# A minibinder for a peptidyl-prolyl isomerase

An arginine juts from a loop of the target, a peptidyl-prolyl cis-trans isomerase from Opisthokonta, at a site that sets basic side chains beside a largely nonpolar pocket. A 63-residue minibinder was varied against this site. All structures and outcomes below were computed, so they are plausible predictions that no experiment has checked.

Target sequence: MADEQLPTGWEKRLSRSTGQHYYLNVYTKESQWDVPDKPAEPVSSSGPEQVQCSHLLVKHKDSRRPSSWREENITRTKDEALELVKSYREQIVQGKASFADLASKYSDCSSAKRGGDLGSFKRGAMQKPFEEASFALKVGELSEPVFTDSGVHIILRTV

Starting binder sequence: QSSFYSKAEVMRIIEELMRRAEKQGDEEAYRFYYRLREQLRRGGSPKEILEELLDYLDLRSPQ

Modelled complex:
């Protein structure tokens, strides 16, 4: 196998810090030390290291902290919270409202003031159901309803 | 309802969280806490800032 003829989508680069060559996937910008033996995949095979998401949270009486900027004592049930989240999700999917607008008006999280934006995070940072849903999304994708100790979420991956 | 936390108490909580985030190399968390600290230093409501902090931490609590 000749080192000078790489599969499509790889570039051989020199590390200035170590003096060793590595191989760059030109689509994803991910690197590896080993000589690749297959064409570079245009998406990461290991998934993203980090995502950026927004969320809309509807709390209920059994949430760990059943209060928010919208309502000091949240009394709705979990089932009612789910139905609200489903309704918001449907409005977004149908193009009747934007995610950011609904999050700003109706989310029980303070991120509502930022259209639901949570910024970027890596695995290990968030509650497990939230993490699993977030990392399963493609950029621009809206999740199904997600349940955590905080309440019922819909999640939009933005980066 | 009235806040049970003073500006000084909220400041201590934020600064401890900033130290943890720095030690862990969690730049996004550090920037978030830094922004809250600056809002508090500029006269922002300790109650509102604490609520924003707690909402952030709830997302990061173990399930």

That arginine was the target's R65, and it formed salt bridges with D55 and D58 on the binder's third helix. Further along that helix, L59 lay against target H55, L118 and F130, while E52 paired with target K113 and R114. Each design was made from the best so far, the working design, and replaced it only if predicted to be better. All mutated positions belong to the binder.

## The third helix and the loop after it

Relative to the starting binder, L to A at position 53 with S to A at position 61 made a better predicted binder. Position 53, in helix 3, had no lasting target contact either way. In the following loop, S61 had only grazed target Q127, whereas A61 made a backbone-to-backbone hydrogen bond with target A125. Alanine may have helped the loop settle there, although neither mutation was tested alone. Both were carried forward in the new working design.

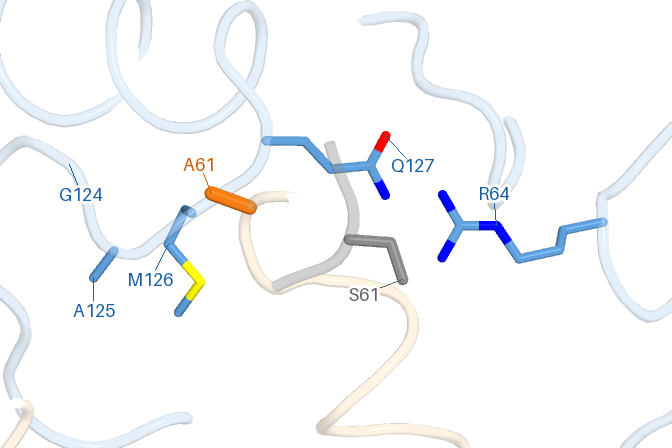
S to A at position 61 near target G124, A125, M126 and Q127, with the old side chain gray, the new one orange and target residues blue. The close-ups each come from a single predicted structure, whose polar contacts are dashed; the text follows the consensus of the predictions, so the two can differ.

E to Q at position 51 with E to M at position 52 was worth a look, because it did not move predicted binding appreciably. Position 51 traded a hydrogen bond to the backbone of target W69 for packing against that residue. M52 gave up the salt bridges to target K113 and R114 and rested on target S110. These helix 3 charges seemed dispensable here, but the working design stayed as it was.

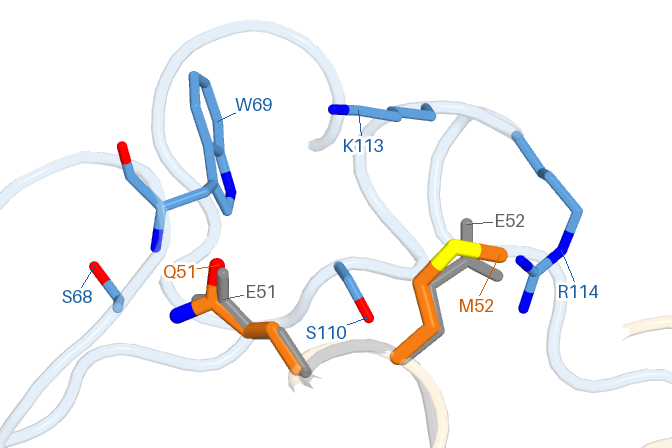
E to Q at position 51 and E to M at position 52, with target W69, S110, K113 and R114.

Engineered into the working design, D to N at position 58 and R to I at position 60 greatly loosened predicted binding. N58 kept backbone hydrogen bonds to target Q127 and S150, but a neutral amide could not keep the salt bridges to target R64 and R65. R60 had packed against target A125 and M126 and hydrogen-bonded to the A125 backbone, while I60 merely brushed that loop. Either loss could have contributed.

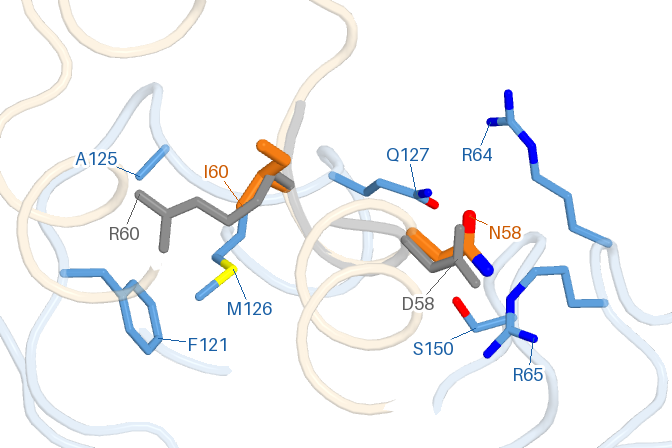
D to N at position 58 and R to I at position 60, with target R64, R65, A125, M126 and Q127.

For Q to H at position 1 with D to M at position 58, the affinity prediction was a decline from the working design. H1, at the binder's tip, only grazed target E72. M58 lay against target R64 and kept its backbone bond to target Q127, but the salt bridges were gone. Both neutral replacements at 58 had now accompanied a decline, suggesting that the paired arginines favored an acid.

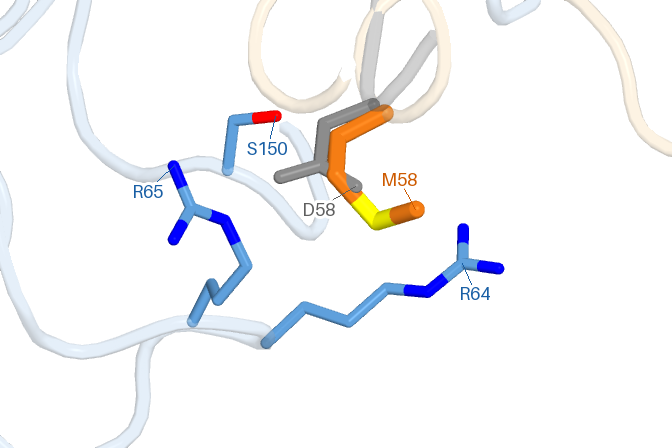
D to M at position 58, with target R64, R65 and S150.

With D to E at position 55 and Y to F at position 56, the binder's modelled hold on the target loosened. Glutamate, one carbon longer, kept the hydrogen bonds to target S110 but lost the salt bridge to target R65 and the packing against target C109. Its helix neighbor lost a hydroxyl and a faint contact with target L118. This design could not show which change mattered.

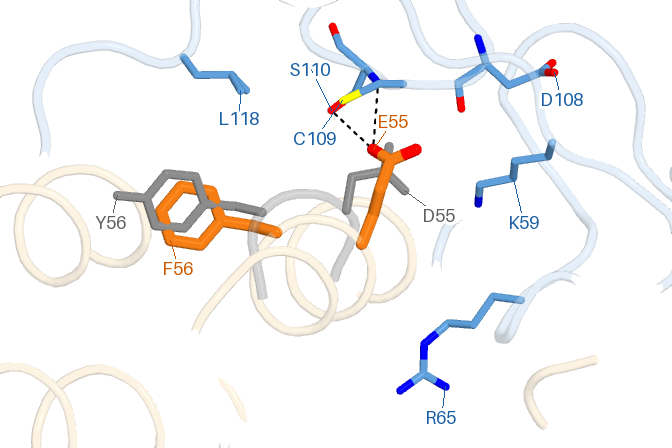
D to E at position 55 and Y to F at position 56, with target R65, C109, S110 and L118.

## The pocket and its borders

Relative to the working design, L to M at position 59 with R to S at position 60 made a roughly equivalent predicted binder, and was not kept. L59 had packed against target H55 and L118. M59 retained H55 and the backbone bond to target Q127, and exchanged L118 for target F130 and H153, as a flexible nonpolar chain might. S60 only skimmed the target's A125 to Q127 stretch, so arginine's contacts there appeared expendable in this pairing.

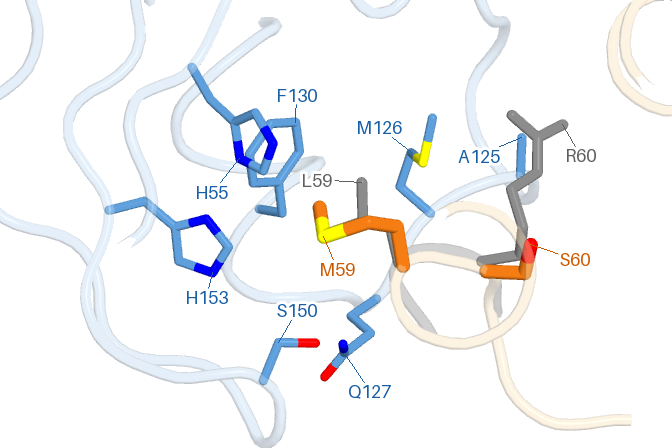
L to M at position 59 and R to S at position 60, with target H55, A125, M126, F130 and H153.

E to D at position 51 with L to F at position 59 was worth a look, because it sharply impaired predicted binding. The shorter D51 lost the hydrogen bond to the backbone of target W69. F59 kept leucine's partners and added target F130, S150 and H153. A wider set of contacts thus did not mean a better design. The rigid ring may have fitted the pocket poorly, though D51 could have shared the blame.

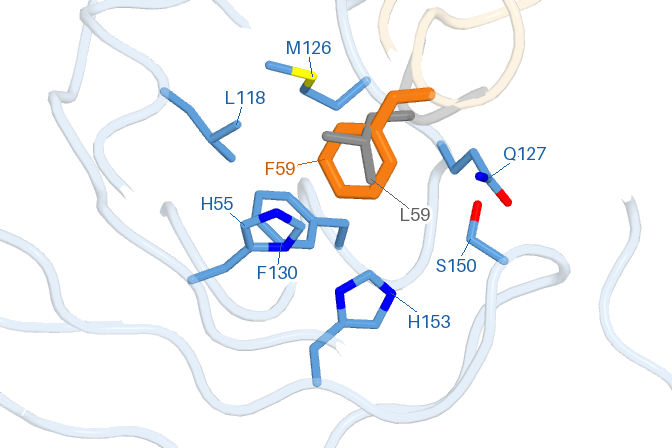
L to F at position 59, with target H55, L118, F130, S150 and H153.

Introduced into the working design, D to R at position 55 and A to L at position 61 severely loosened predicted binding. The complex could not be modelled reliably, so the new contacts were unknown. D55 had paired with target R65 and hydrogen-bonded to target S110, and an arginine there would probably be repelled. Leucine also added bulk where A61 had met the backbone of target A125.

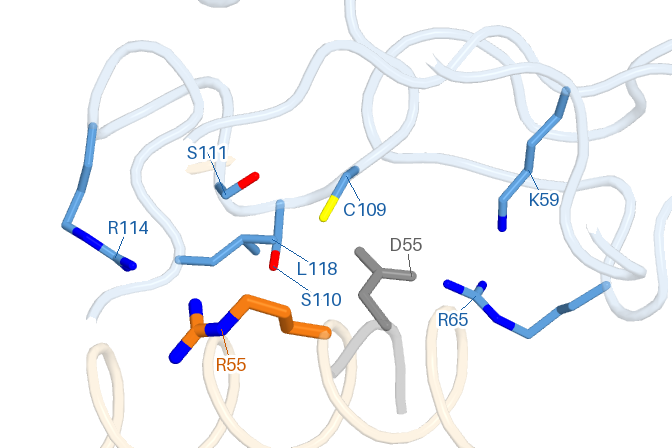
D to R at position 55, with target K59, R65, C109 and S110.

For Y to R at position 34 with E to N at position 51, the affinity prediction showed no real departure from the working design, which was retained. Position 34, in helix 2, made no steady target contact with either side chain. N51 lost the bond to target W69 and only brushed target R65 and S110. That bond again looked optional, which pointed toward phenylalanine as the likelier problem in the D51 and F59 design.

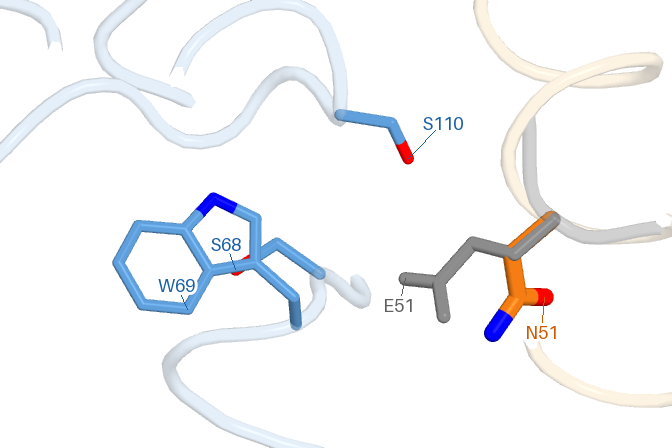
E to N at position 51, with target S68, W69 and S110.

With E to T at position 28 and L to Y at position 59, the predicted hold on the target loosened greatly. No trustworthy arrangement emerged. E28, in helix 2, had rested on target S120, and L59 had sat against target H55 and L118. Tyrosine would bring both a ring and a polar hydroxyl into that pocket, a plausible mismatch, although T28 was never tested separately.

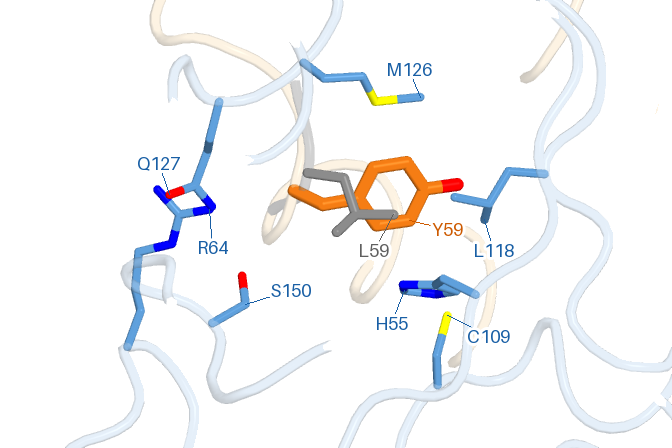
L to Y at position 59, with target H55, L118, M126 and Q127.

## Helix 3 along the basic patch and the pocket

Relative to the working design, E to A at position 52 with D to N at position 55 made a much poorer predicted binder, whose placement was uncertain. The mutations removed the acid facing target K113 and R114 and the one facing target R65. Since methionine had been tolerated at 52, the charge at 55 was the stronger suspect. Asparagine resembles aspartate in shape but cannot form a salt bridge.

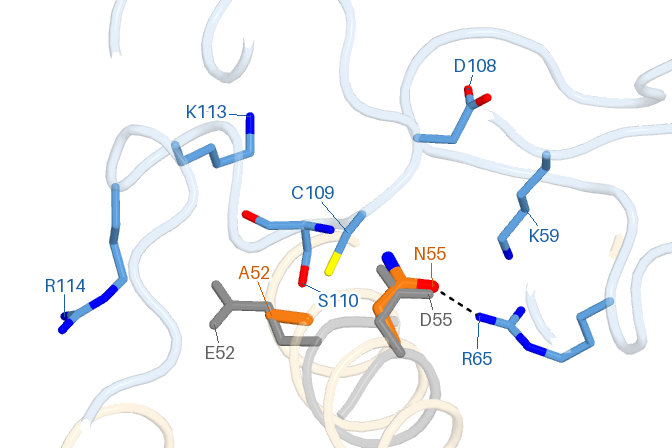
D to N at position 55 and E to A at position 52, with target R65, S110, K113 and R114.

E to W at position 52 with R to S at position 60 was worth a look, because it strongly impaired predicted binding. W52 lay on target S110 and S111, without the salt bridges to target K113 and R114, though binder E48 now paired with K113. S60 again made only glancing contacts. Both serine at 60 and a neutral residue at 52 had been tolerated before, so tryptophan's bulk on this polar surface was the likelier cause.

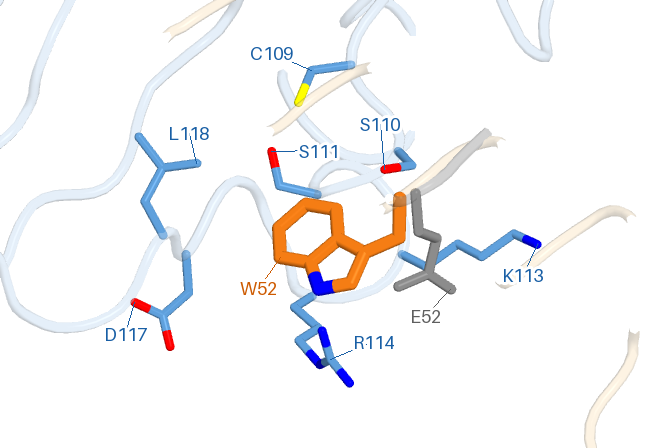
E to W at position 52, with target S110, S111, K113 and R114.

Built into the working design, L to Q at position 59 and R to Y at position 60 greatly loosened predicted binding. Q59 kept the backbone bond to target Q127 but left target H55 and L118 for M126. Y60 still packed against target A125 and M126, without arginine's hydrogen bond. A polar amide probably made a poor substitute for leucine in the pocket, though tyrosine's share was unresolved.

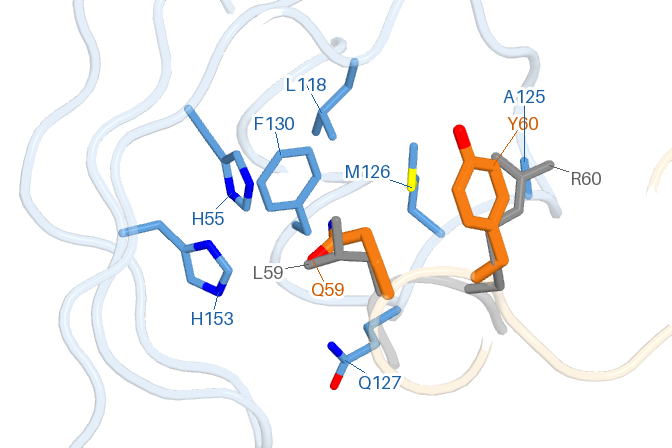
L to Q at position 59 and R to Y at position 60, with target H55, L118, A125 and M126.

For Q to R at position 1 with D to E at position 55, predicted affinity stayed about level with the working design, and neither mutation was adopted. Position 1 had no steady target contact. E55 again kept the bonds to target S110 while losing target R65 and C109, and binder D58 now packed against R65. Glutamate could therefore be tolerated, suggesting that the earlier decline owed something to F56 or to that combination.

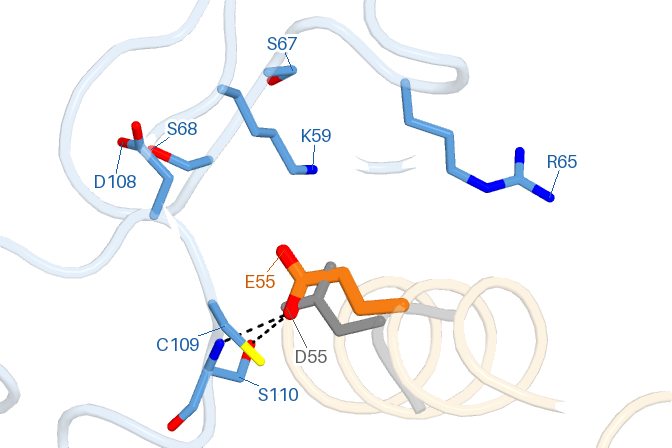
D to E at position 55, with target K59, R65, C109 and S110.

With L to S at position 59 and R to Y at position 60, the modelled hold on the target became far looser, and the binder could not be placed with confidence. Small, polar serine would leave leucine's space beside target H55 and L118 mostly empty. Both designs with tyrosine in place of R60, beside target A125 and M126, had also changed position 59, so the effects remained entangled.

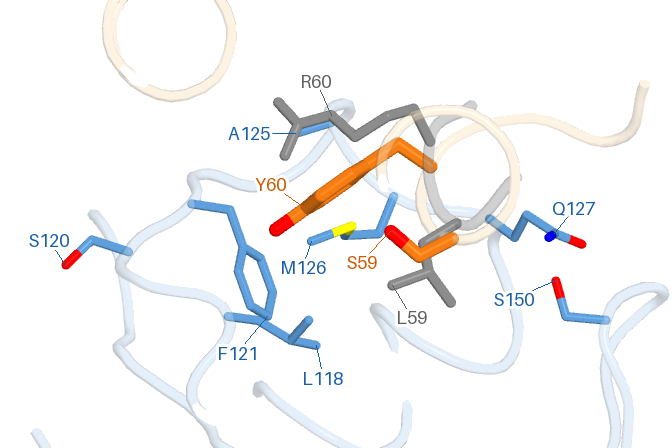
L to S at position 59 and R to Y at position 60, laid onto the earlier design's pose, with target L118, A125, M126 and Q127.

Relative to the working design, E to Q at position 52 with D to P at position 55 made a far poorer predicted binder, with no dependable model of the complex. Both acids were removed, one from beside target K113 and R114, the other from beside target R65 and S110. Proline also lacks the backbone amide hydrogen a helix needs, so it may have distorted helix 3.

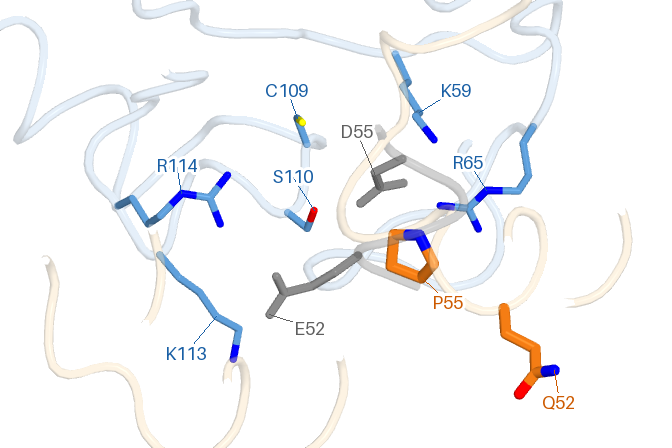
D to P at position 55 and E to Q at position 52, with target R65, S110, K113 and R114.

## The second and third helices

E to R at position 22 with F to D at position 32 was worth a look, because it greatly improved predicted binding. Position 22, in helix 1, had no steady target contact before or after. In helix 2, F32 had only grazed target R114, whereas D32 formed a salt bridge with it.

The binder also shifted. Its E52 let go of R114, its E28 moved from target S120 to G119, and its R35 came near the like charges of target K113 and R114. The new salt bridge was the most direct explanation for the gain, though R22 could have contributed indirectly. Both mutations entered the working design.

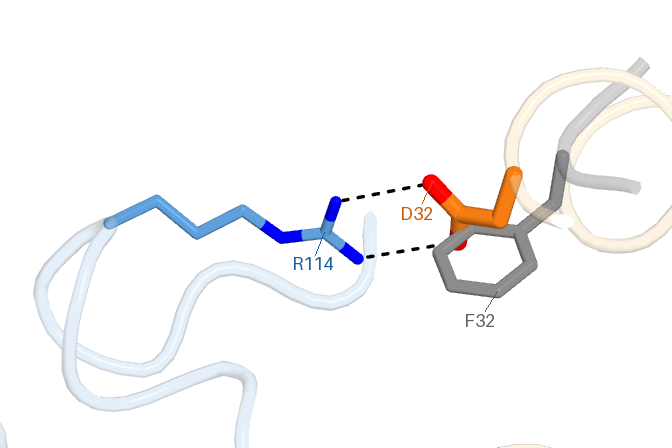
F to D at position 32, with target R114.

Engineered into this new working design, R to N at position 35 and L to M at position 59 greatly loosened predicted binding. N35, in helix 2, made no steady target contact, and M59 again traded target L118 for F130 and H153, also touching M126. The binder shifted, breaking the salt bridges from its D32 to target R114 and from its D55 to target K59, while R114 turned to binder E52 and Y56.

Removing an apparent repulsion had therefore been no guarantee of improvement. Methionine had been tolerated earlier, so R35 may have helped maintain this arrangement, or methionine may have suited it less.

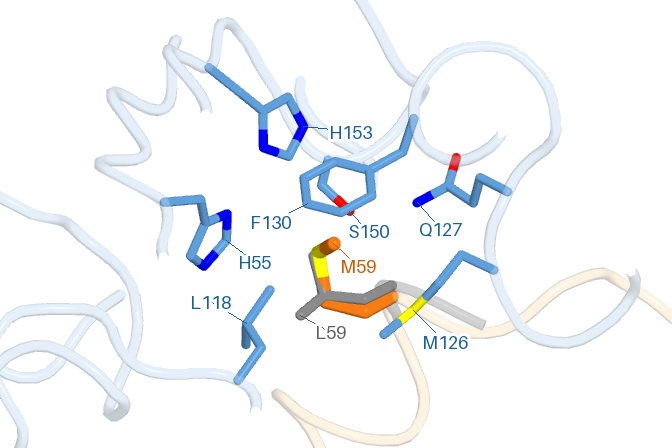
L to M at position 59, with target H55, L118, M126, F130 and H153.

For E to W at position 51 with L to F at position 59, the affinity prediction was a steep decline from the working design, and no reliable placement was found. E51 had by now formed a salt bridge with target R65, which tryptophan could not make. Phenylalanine again replaced the leucine against target H55 and L118. Every design with a ring at 59 had fared very poorly, though always alongside another mutation.

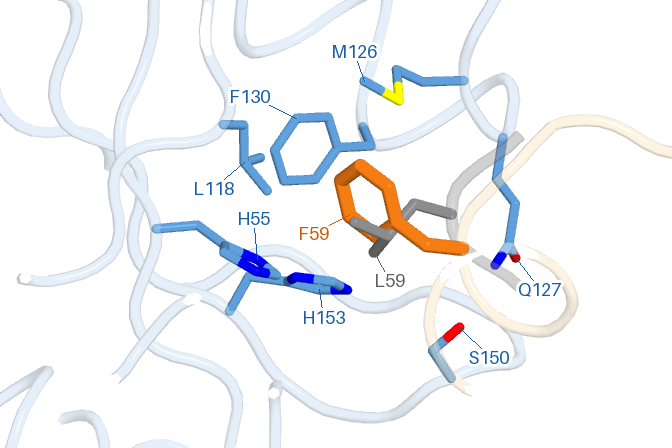
L to F at position 59, with target H55, L118, F130 and H153.

## What the target favors

The best design carried E to R at position 22, F to D at 32, L to A at 53 and S to A at 61. It was predicted to bind far better than the start, with a confidently modelled interface.

Best binder sequence: QSSFYSKAEVMRIIEELMRRARKQGDEEAYRDYYRLREQLRRGGSPKEILEEALDYLDLRAPQ

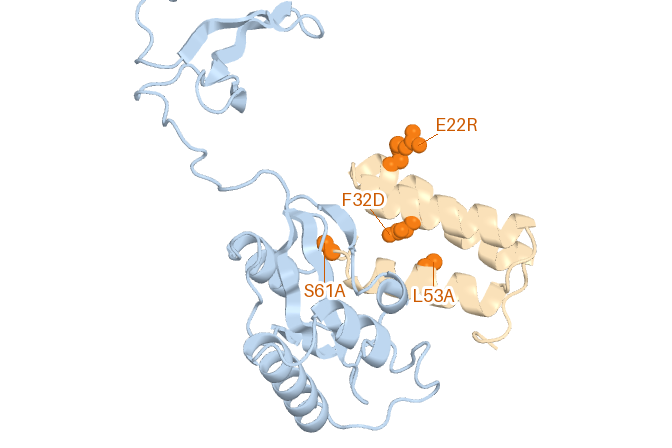
The whole final complex, with the target pale blue, the binder pale orange and side chains that differ from the start as orange spheres.

The predictions favored acids facing the target's basic residues: binder D55 for K59, R65 and the hydrogen bonds to S110, D58 for R64 and R65, and D32 for R114. Glutamate was sometimes acceptable at 55. Binder E51 and E52 added salt bridges to target R65 and K113, but had accepted modest neutral replacements before the binder shifted.

At binder position 59, the predictions favored a medium-sized nonpolar side chain against target H55 and L118, with leucine the safest choice and methionine dependent on context. Backbone hydrogen bonds from binder L59 to target Q127 and from binder A61 to target A125 secured that end of the interface.

They disfavored losing the negative charge at 55 or 58, aromatic or polar residues at 59, and tryptophan at 51 or 52, and they gave reason for caution in replacing Y56 or R35. Because the mutations came in pairs, each of these preferences remains an inference.